# Mutations in a nanobody against a VRR-NUC domain-containing protein

The target was a VRR-NUC domain-containing protein.

Target sequence: MATKEGRVQKYAKERFEALGGLVRKLSYEGRSGAPDLLVILPRGVIWFVEVKKDENTKPDPHQLREHERFRKRGANVFVVGSFKQVDKLIEHYYI

Starting nanobody, numbered sequentially along the chain: QVQLQESGGGLVQPGGSLRLSCAASGTDLSLSANGWYRQAPGKERELVASISSKDSTIYAESVEGRFTISRDNVKNTLYLQMNSLKPEDTAMYYCRDFRTQSWGQGTQVTVSS

The predicted pose of the binder on its target:
Amino acid sequence: MATKEGRVQKYAKERFEALGGLVRKLSYEGRSGAPDLLVILPRGVIWFVEVKKDENTKPDPHQLREHERFRKRGANVFVVGSFKQVDKLIEHYYI
Amino acid sequence: QVQLQESGGGLVQPGGSLRLSCAASGTDLSLSANGWYRQAPGKERELVASISSKDSTIYAESVEGRFTISRDNVKNTLYLQMNSLKPEDTAMYYCRDFRTQSWGQGTQVTVSS
């Protein structure tokens, strides 16, 4: 049975691929806090996407610290917990 | 060279108002989403508000109804109107341009009685 988080992740992947994006799951060897998805969009746009089971679930402290390290270096890191938030992410930031 | 310069921060009493500005050069803010983040001491920065190239807006729950993001495309400047300020709004506020992945240097907002 697919989890709520797994369904959001699958939806996100499908939406990003429909934009011509390449989507890869990220994990670190021997370290925690990696964002769930690396997304490479047309023209070399790179997004890191953390996927949660619902809109009210926040990244844990290790994830928040890693997101800050990414953002300080200019990376785009987003958090989504629903199909609606995935759609909003694309509508608000992609175009 | 992309530059984002924030201003308008300061010390204000609870219930007060401030207007932050972010003047941009080397990029056209109208081409992408722009936003305000804030970072309190010992915490990671968090999104406060974002405005898209089509003028739609997103607000953090903690500020909705009190803060208003806007952009003046002629002046190439992003704004944050902050009303009904609370001590928990105390933070360094940063301007963000998502297309160029640029940050400003920040402007301090301190809400204290």

All structures and outcomes here were predicted by computation, and none has been tested experimentally.

1. S50A, in CDR2, ranked far below the starting design, which remained the reference. Ser50 had hydrogen-bonded to the target's helical His92 and Tyr93 and rested against both, whereas the mutant could not be placed reliably. Alanine is similar in size but has no hydroxyl, so that group probably helped anchor the nanobody.

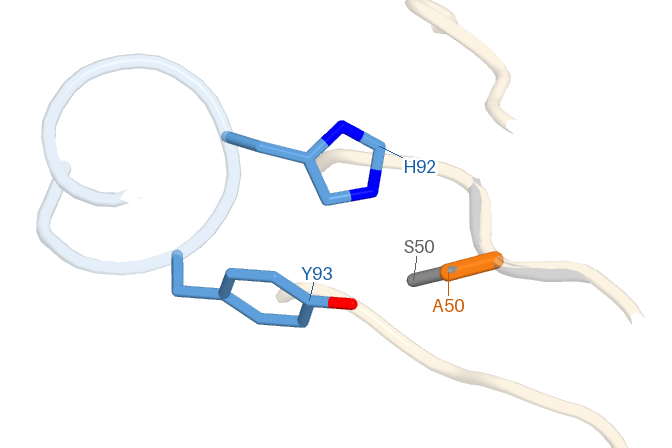
S50A overlaid on the earlier pose near the target's His92 and Tyr93, with the old side chain gray, the new one orange and target residues blue. Only one of the repeated predictions is pictured each time, with dashes for its possible hydrogen bonds; the description keeps to bonds found in a majority of the models.

2. S56D in CDR2 with F98Y in CDR3 ranked better and became the reference. Tyr98 kept phenylalanine's packing against the target's Phe78 and Tyr93, though the backbone hydrogen bond to Asn76 was not seen in this model. The nanobody's Arg96 gained packing against the target's Gly74. Ser56 had only grazed the target's His92, and Asp56 sat near the like charge of Glu91, hardly an obvious advantage. Neither mutation can be credited separately.

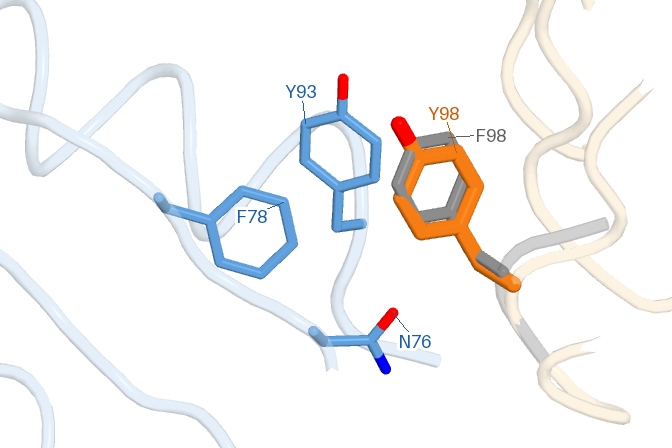
F98Y with the target's Asn76, Phe78 and Tyr93.

3. A33T, in CDR1, scored far below the reference. Ala33 had lain against the target's Tyr93, and with threonine the model found no convincing arrangement. A bulkier, branched side chain may not fit so close to that ring.

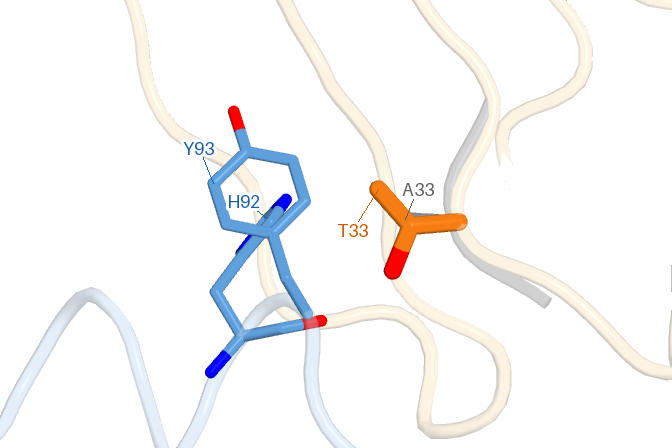
A33T overlaid on the earlier pose, beside the target's His92 and Tyr93.

4. With S32G, in CDR1, the modelled interaction got stronger, and this mutant became the reference, carrying S56D and F98Y along. Serine and glycine both just brushed the target's Ile95, but the nanobody's Ser50 recovered the hydrogen bond to Tyr93 seen in the starting design. Glycine's backbone freedom may have let the neighbouring loops settle better.

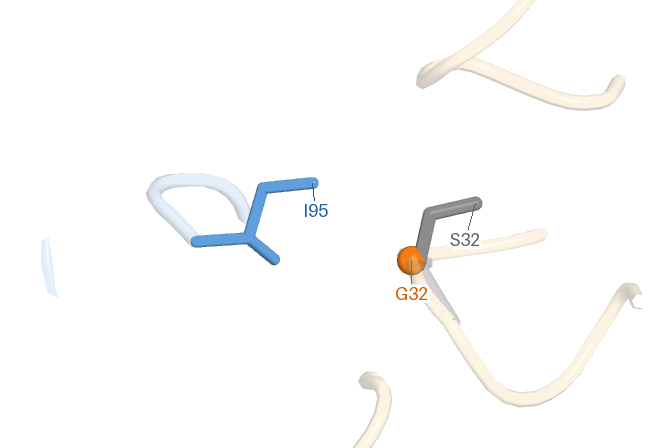
S32G beside the target's Ile95.

5. L31R in CDR1 and Q101N in CDR3 together ranked far worse, leaving the binding geometry uncertain. Leu31 had made only marginal contact with the target's Ile95, while Gln101 had leaned on Gly74 and hydrogen-bonded to its backbone. The shorter asparagine may not reach that far, though the new charge at 31 could also be responsible.

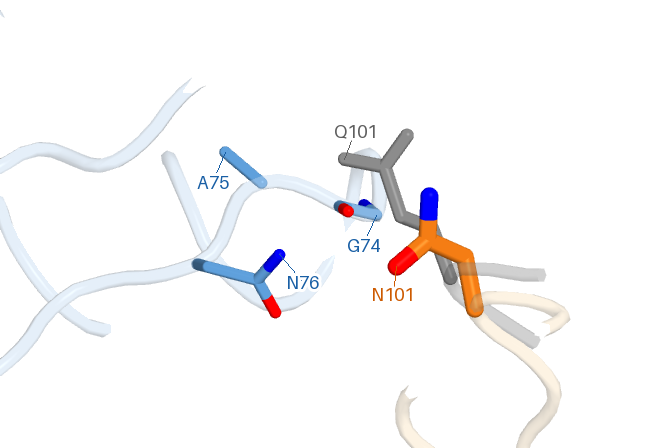
Q101N with the target's Gly74, Ala75 and Asn76.

6. D28I in CDR1, paired with D56N in CDR2, scored far below the reference. Asp28 had no persistent contact with the target, and Asp56 lay near its Glu91. Asparagine should have relieved that repulsion, yet no dependable pose emerged. The contacts do not explain this result.

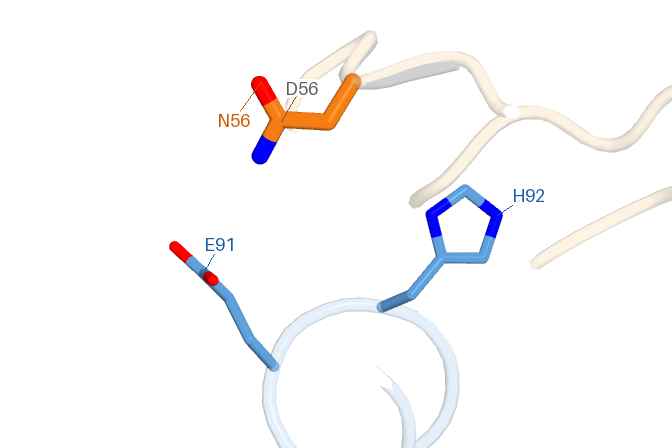
D56N overlaid on the earlier pose, near the target's Glu91 and His92.

7. I51S, in CDR2, made the modelled interaction much weaker. Ile51 had scarcely touched the target's His92, but the mutant had no well-defined placement. This residue usually faces the nanobody's core, so a small polar replacement may have loosened the support for its neighbours Ser50 and Ser52, which both contacted His92.

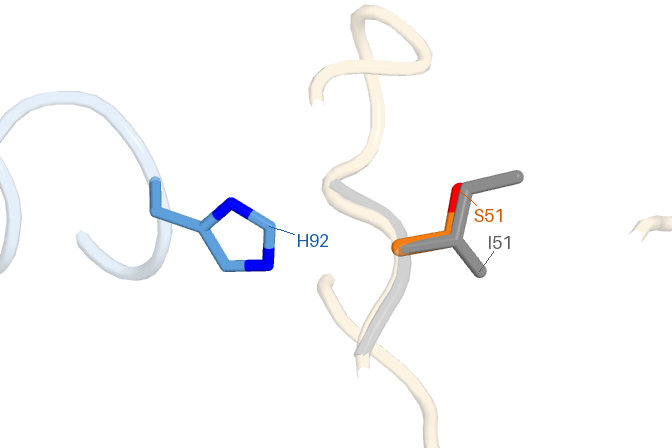
I51S overlaid on the earlier pose, near the target's His92.

8. The combination of T57I in CDR2 and R96L in CDR3 ranked far worse and gave no trustworthy complex. Thr57 had been peripheral to the target's Lys88 and His92. Arg96 had hydrogen-bonded to Asn76 and to the backbone of the target's loop residues Gly74 and Ala75. A leucine side chain cannot make those bonds, so it is the likelier cause, though it was not tested alone.

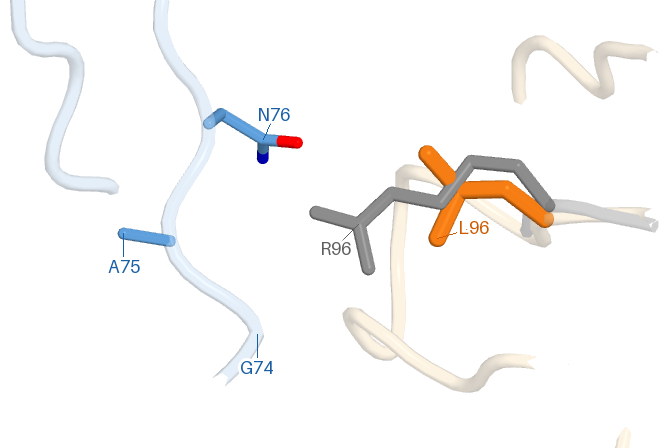
R96L overlaid on the earlier pose, with the target's Gly74, Ala75 and Asn76.

9. I51V with R96K scored far below the reference. Val51 still skimmed the target's His92, and Lys96 kept arginine's hydrogen bonds to Gly74, Ala75 and Asn76. The losses lay elsewhere: the nanobody's framework Glu44 no longer packed against the target's Arg65, and Gln101 lost its bond to the Gly74 backbone. Either conservative change might have subtly altered how the nanobody sat.

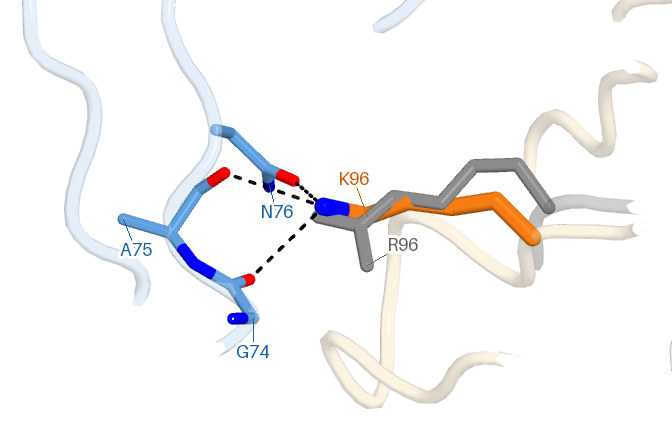
R96K with the target's Gly74, Ala75 and Asn76.

10. For I51T and I58E, both in CDR2, the modelled interaction was much weaker. Thr51 stayed marginal to the target's His92. Ile58 had lain against Lys88 and His92, and Glu58 exchanged that packing for a salt bridge to Lys88. The nanobody's Ser50 also lost its packing against His92, as did framework Arg45 against Glu68. The new charge pair apparently could not offset the cost of replacing these isoleucines.

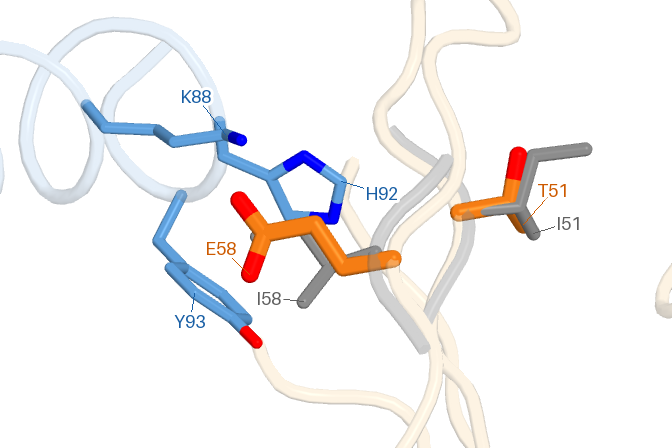
I58E and I51T with the target's Lys88, His92 and Tyr93.

11. S52R and S53G, neighbours in CDR2, ranked far worse together, and the model could not dock the mutant with confidence. Ser52 had sat against the target's His92, while Ser53 had only brushed Ile95. Arginine may have been too large for that spot, or glycine may have slackened the loop.

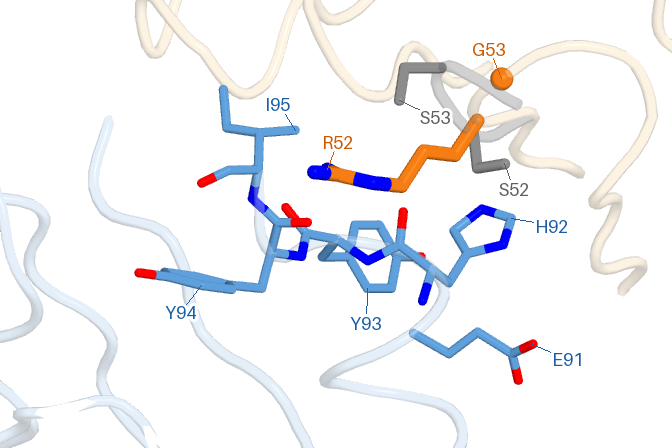
S52R and S53G overlaid on the earlier pose, along the target's Glu91 to Ile95.

12. I58N with the reversion Y98F fell far below the reference and left the pose unresolved. Ile58 had covered the target's Lys88 and His92. Tyr98 had packed against Phe78 and Tyr93, with its backbone again bonded to Asn76. Phenylalanine had made the same contacts in the starting design, so suspicion falls more on the loss of nonpolar surface at 58.

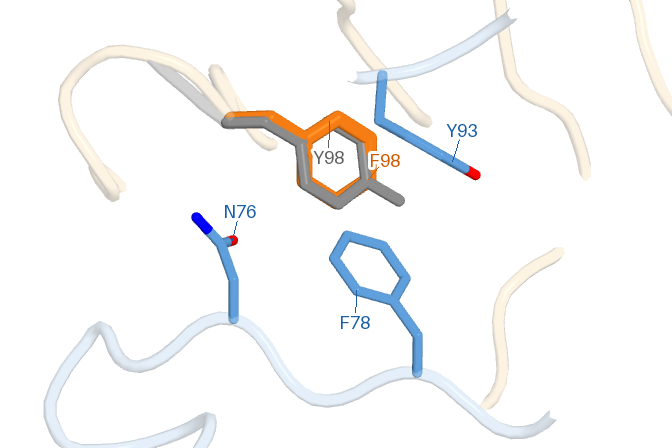
Y98F overlaid on the earlier pose, with the target's Asn76, Phe78 and Tyr93.

13. I51L with I58N also ranked far worse, without a credible placement. Leucine kept position 51, at the fringe of the target's His92, hydrophobic but changed its shape. Asparagine again put a polar amide where Ile58 had met Lys88 and His92. That fits a preference for nonpolar packing at 58, though Leu51 may have contributed.

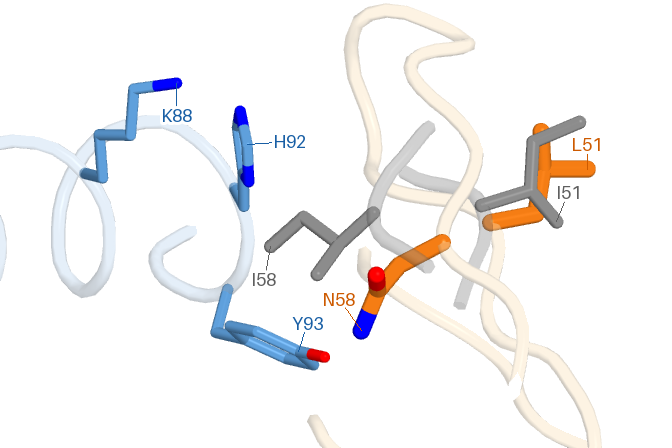
I58N and I51L with the target's Lys88, His92 and Tyr93.

14. R96N alone made the modelled interaction much weaker. Arginine's bonds to the target's Gly74, Ala75 and Asn76 disappeared, Asn96 found no lasting contact, and the pose shifted. The nanobody also lost the packing of Arg45 against Glu68 and of Ser50 against Tyr93, along with Tyr98's backbone bond to Asn76. Asparagine can donate hydrogen bonds, so reach and perhaps charge seem to matter here.

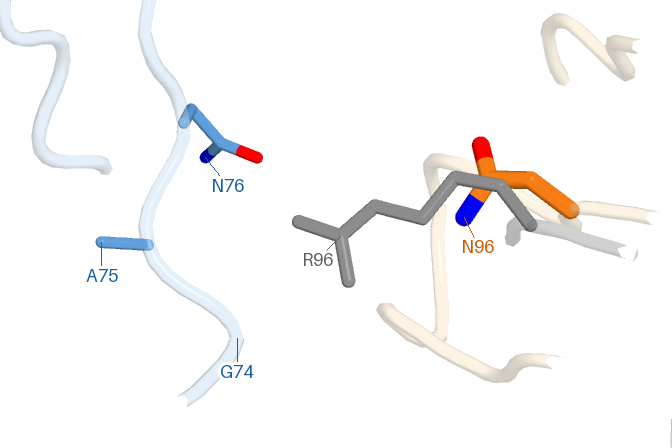
R96N with the target's Gly74, Ala75 and Asn76.

15. K54N, in CDR2, scored below the reference. Lys54 had made glancing contact with the target's Glu91, and Asn54 held no steady contact at all. Lysine may have offered a loose electrostatic attraction, perhaps tempering the repulsion between that glutamate and the nanobody's Asp56.

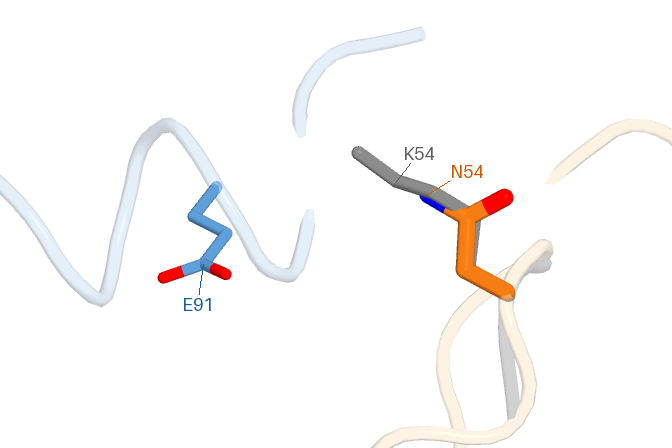
K54N near the target's Glu91.

16. K54L ranked far worse, and its position on the target was uncertain. Like asparagine, leucine removed the positive charge near the target's Glu91. It also put a hydrophobic group at a probably exposed site, which may account for the larger drop.

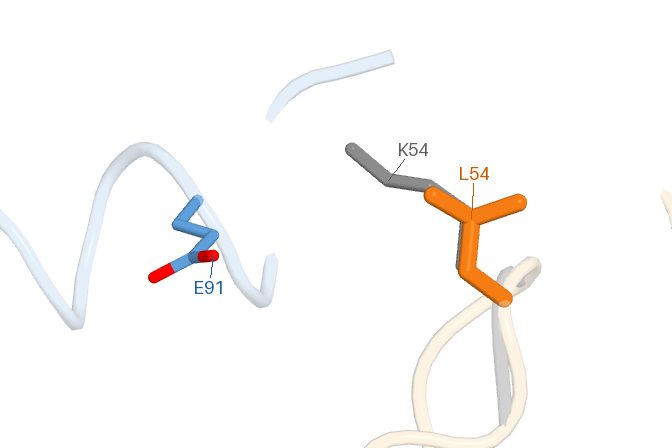
K54L overlaid on the earlier pose, near the target's Glu91.

17. I51N with D56H scored far below the reference. The nanobody adopted a different pose, in which Asn51 lacked even isoleucine's light touch on the target's His92. His56 lay against the target's Tyr94, whereas Asp56 had been near Glu91. This new contact belonged to a less favored arrangement, and the mutations' effects cannot be separated.

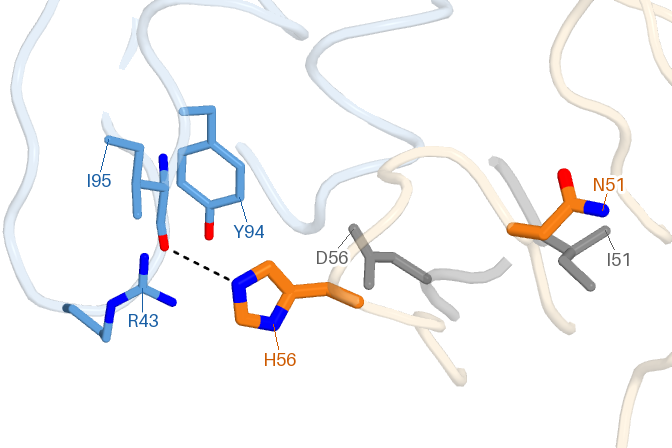
D56H and I51N, with the old binder overlaid on the new pose near the target's Arg43, Tyr94 and Ile95.

The best design was mutant 4, carrying S32G, S56D and F98Y. It ranked far better than the start and had a confidently predicted interface.

Final sequence: QVQLQESGGGLVQPGGSLRLSCAASGTDLSLGANGWYRQAPGKERELVASISSKDDTIYAESVEGRFTISRDNVKNTLYLQMNSLKPEDTAMYYCRDYRTQSWGQGTQVTVSS

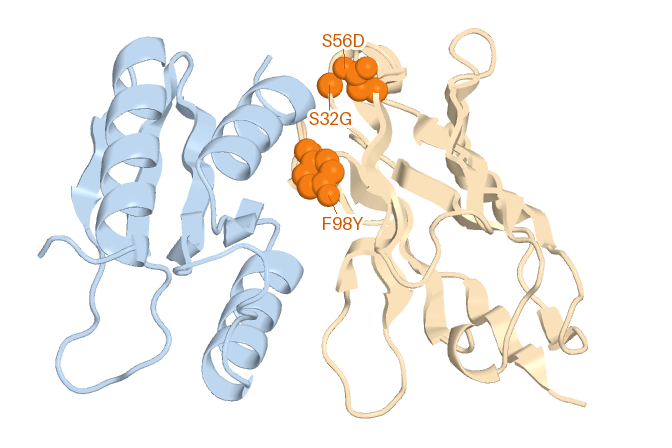
The final complex, with the target pale blue, the nanobody pale orange and the side chains that differ from the start as orange spheres.

The predictions favored small nanobody side chains around the target's His92 and Tyr93: a serine hydroxyl at 50, alanine at 33 and, less certainly, serine at 52. Glycine was preferred at nearby 32. The best design also laid an aromatic ring at 98 against Phe78 and Tyr93, Ile58 against Lys88 and His92, and Arg99 against Ile95.

The target's Gly74 to Asn76 stretch suited long hydrogen-bond donors, namely the nanobody's Arg96 and probably Gln101. The framework completed the interface, with Glu44, Arg45 and Trp103 along the target's helix from Leu64 to Arg71 and Arg45 salt-bridged to Glu68. Those framework positions were never varied.

The predictions argued against removing the hydroxyl at 50, enlarging 33, shortening Arg96 or neutralizing Lys54, despite its slight contact. Every mutant that replaced Ile51 or Ile58 also ranked far worse, although only I51S was tested alone.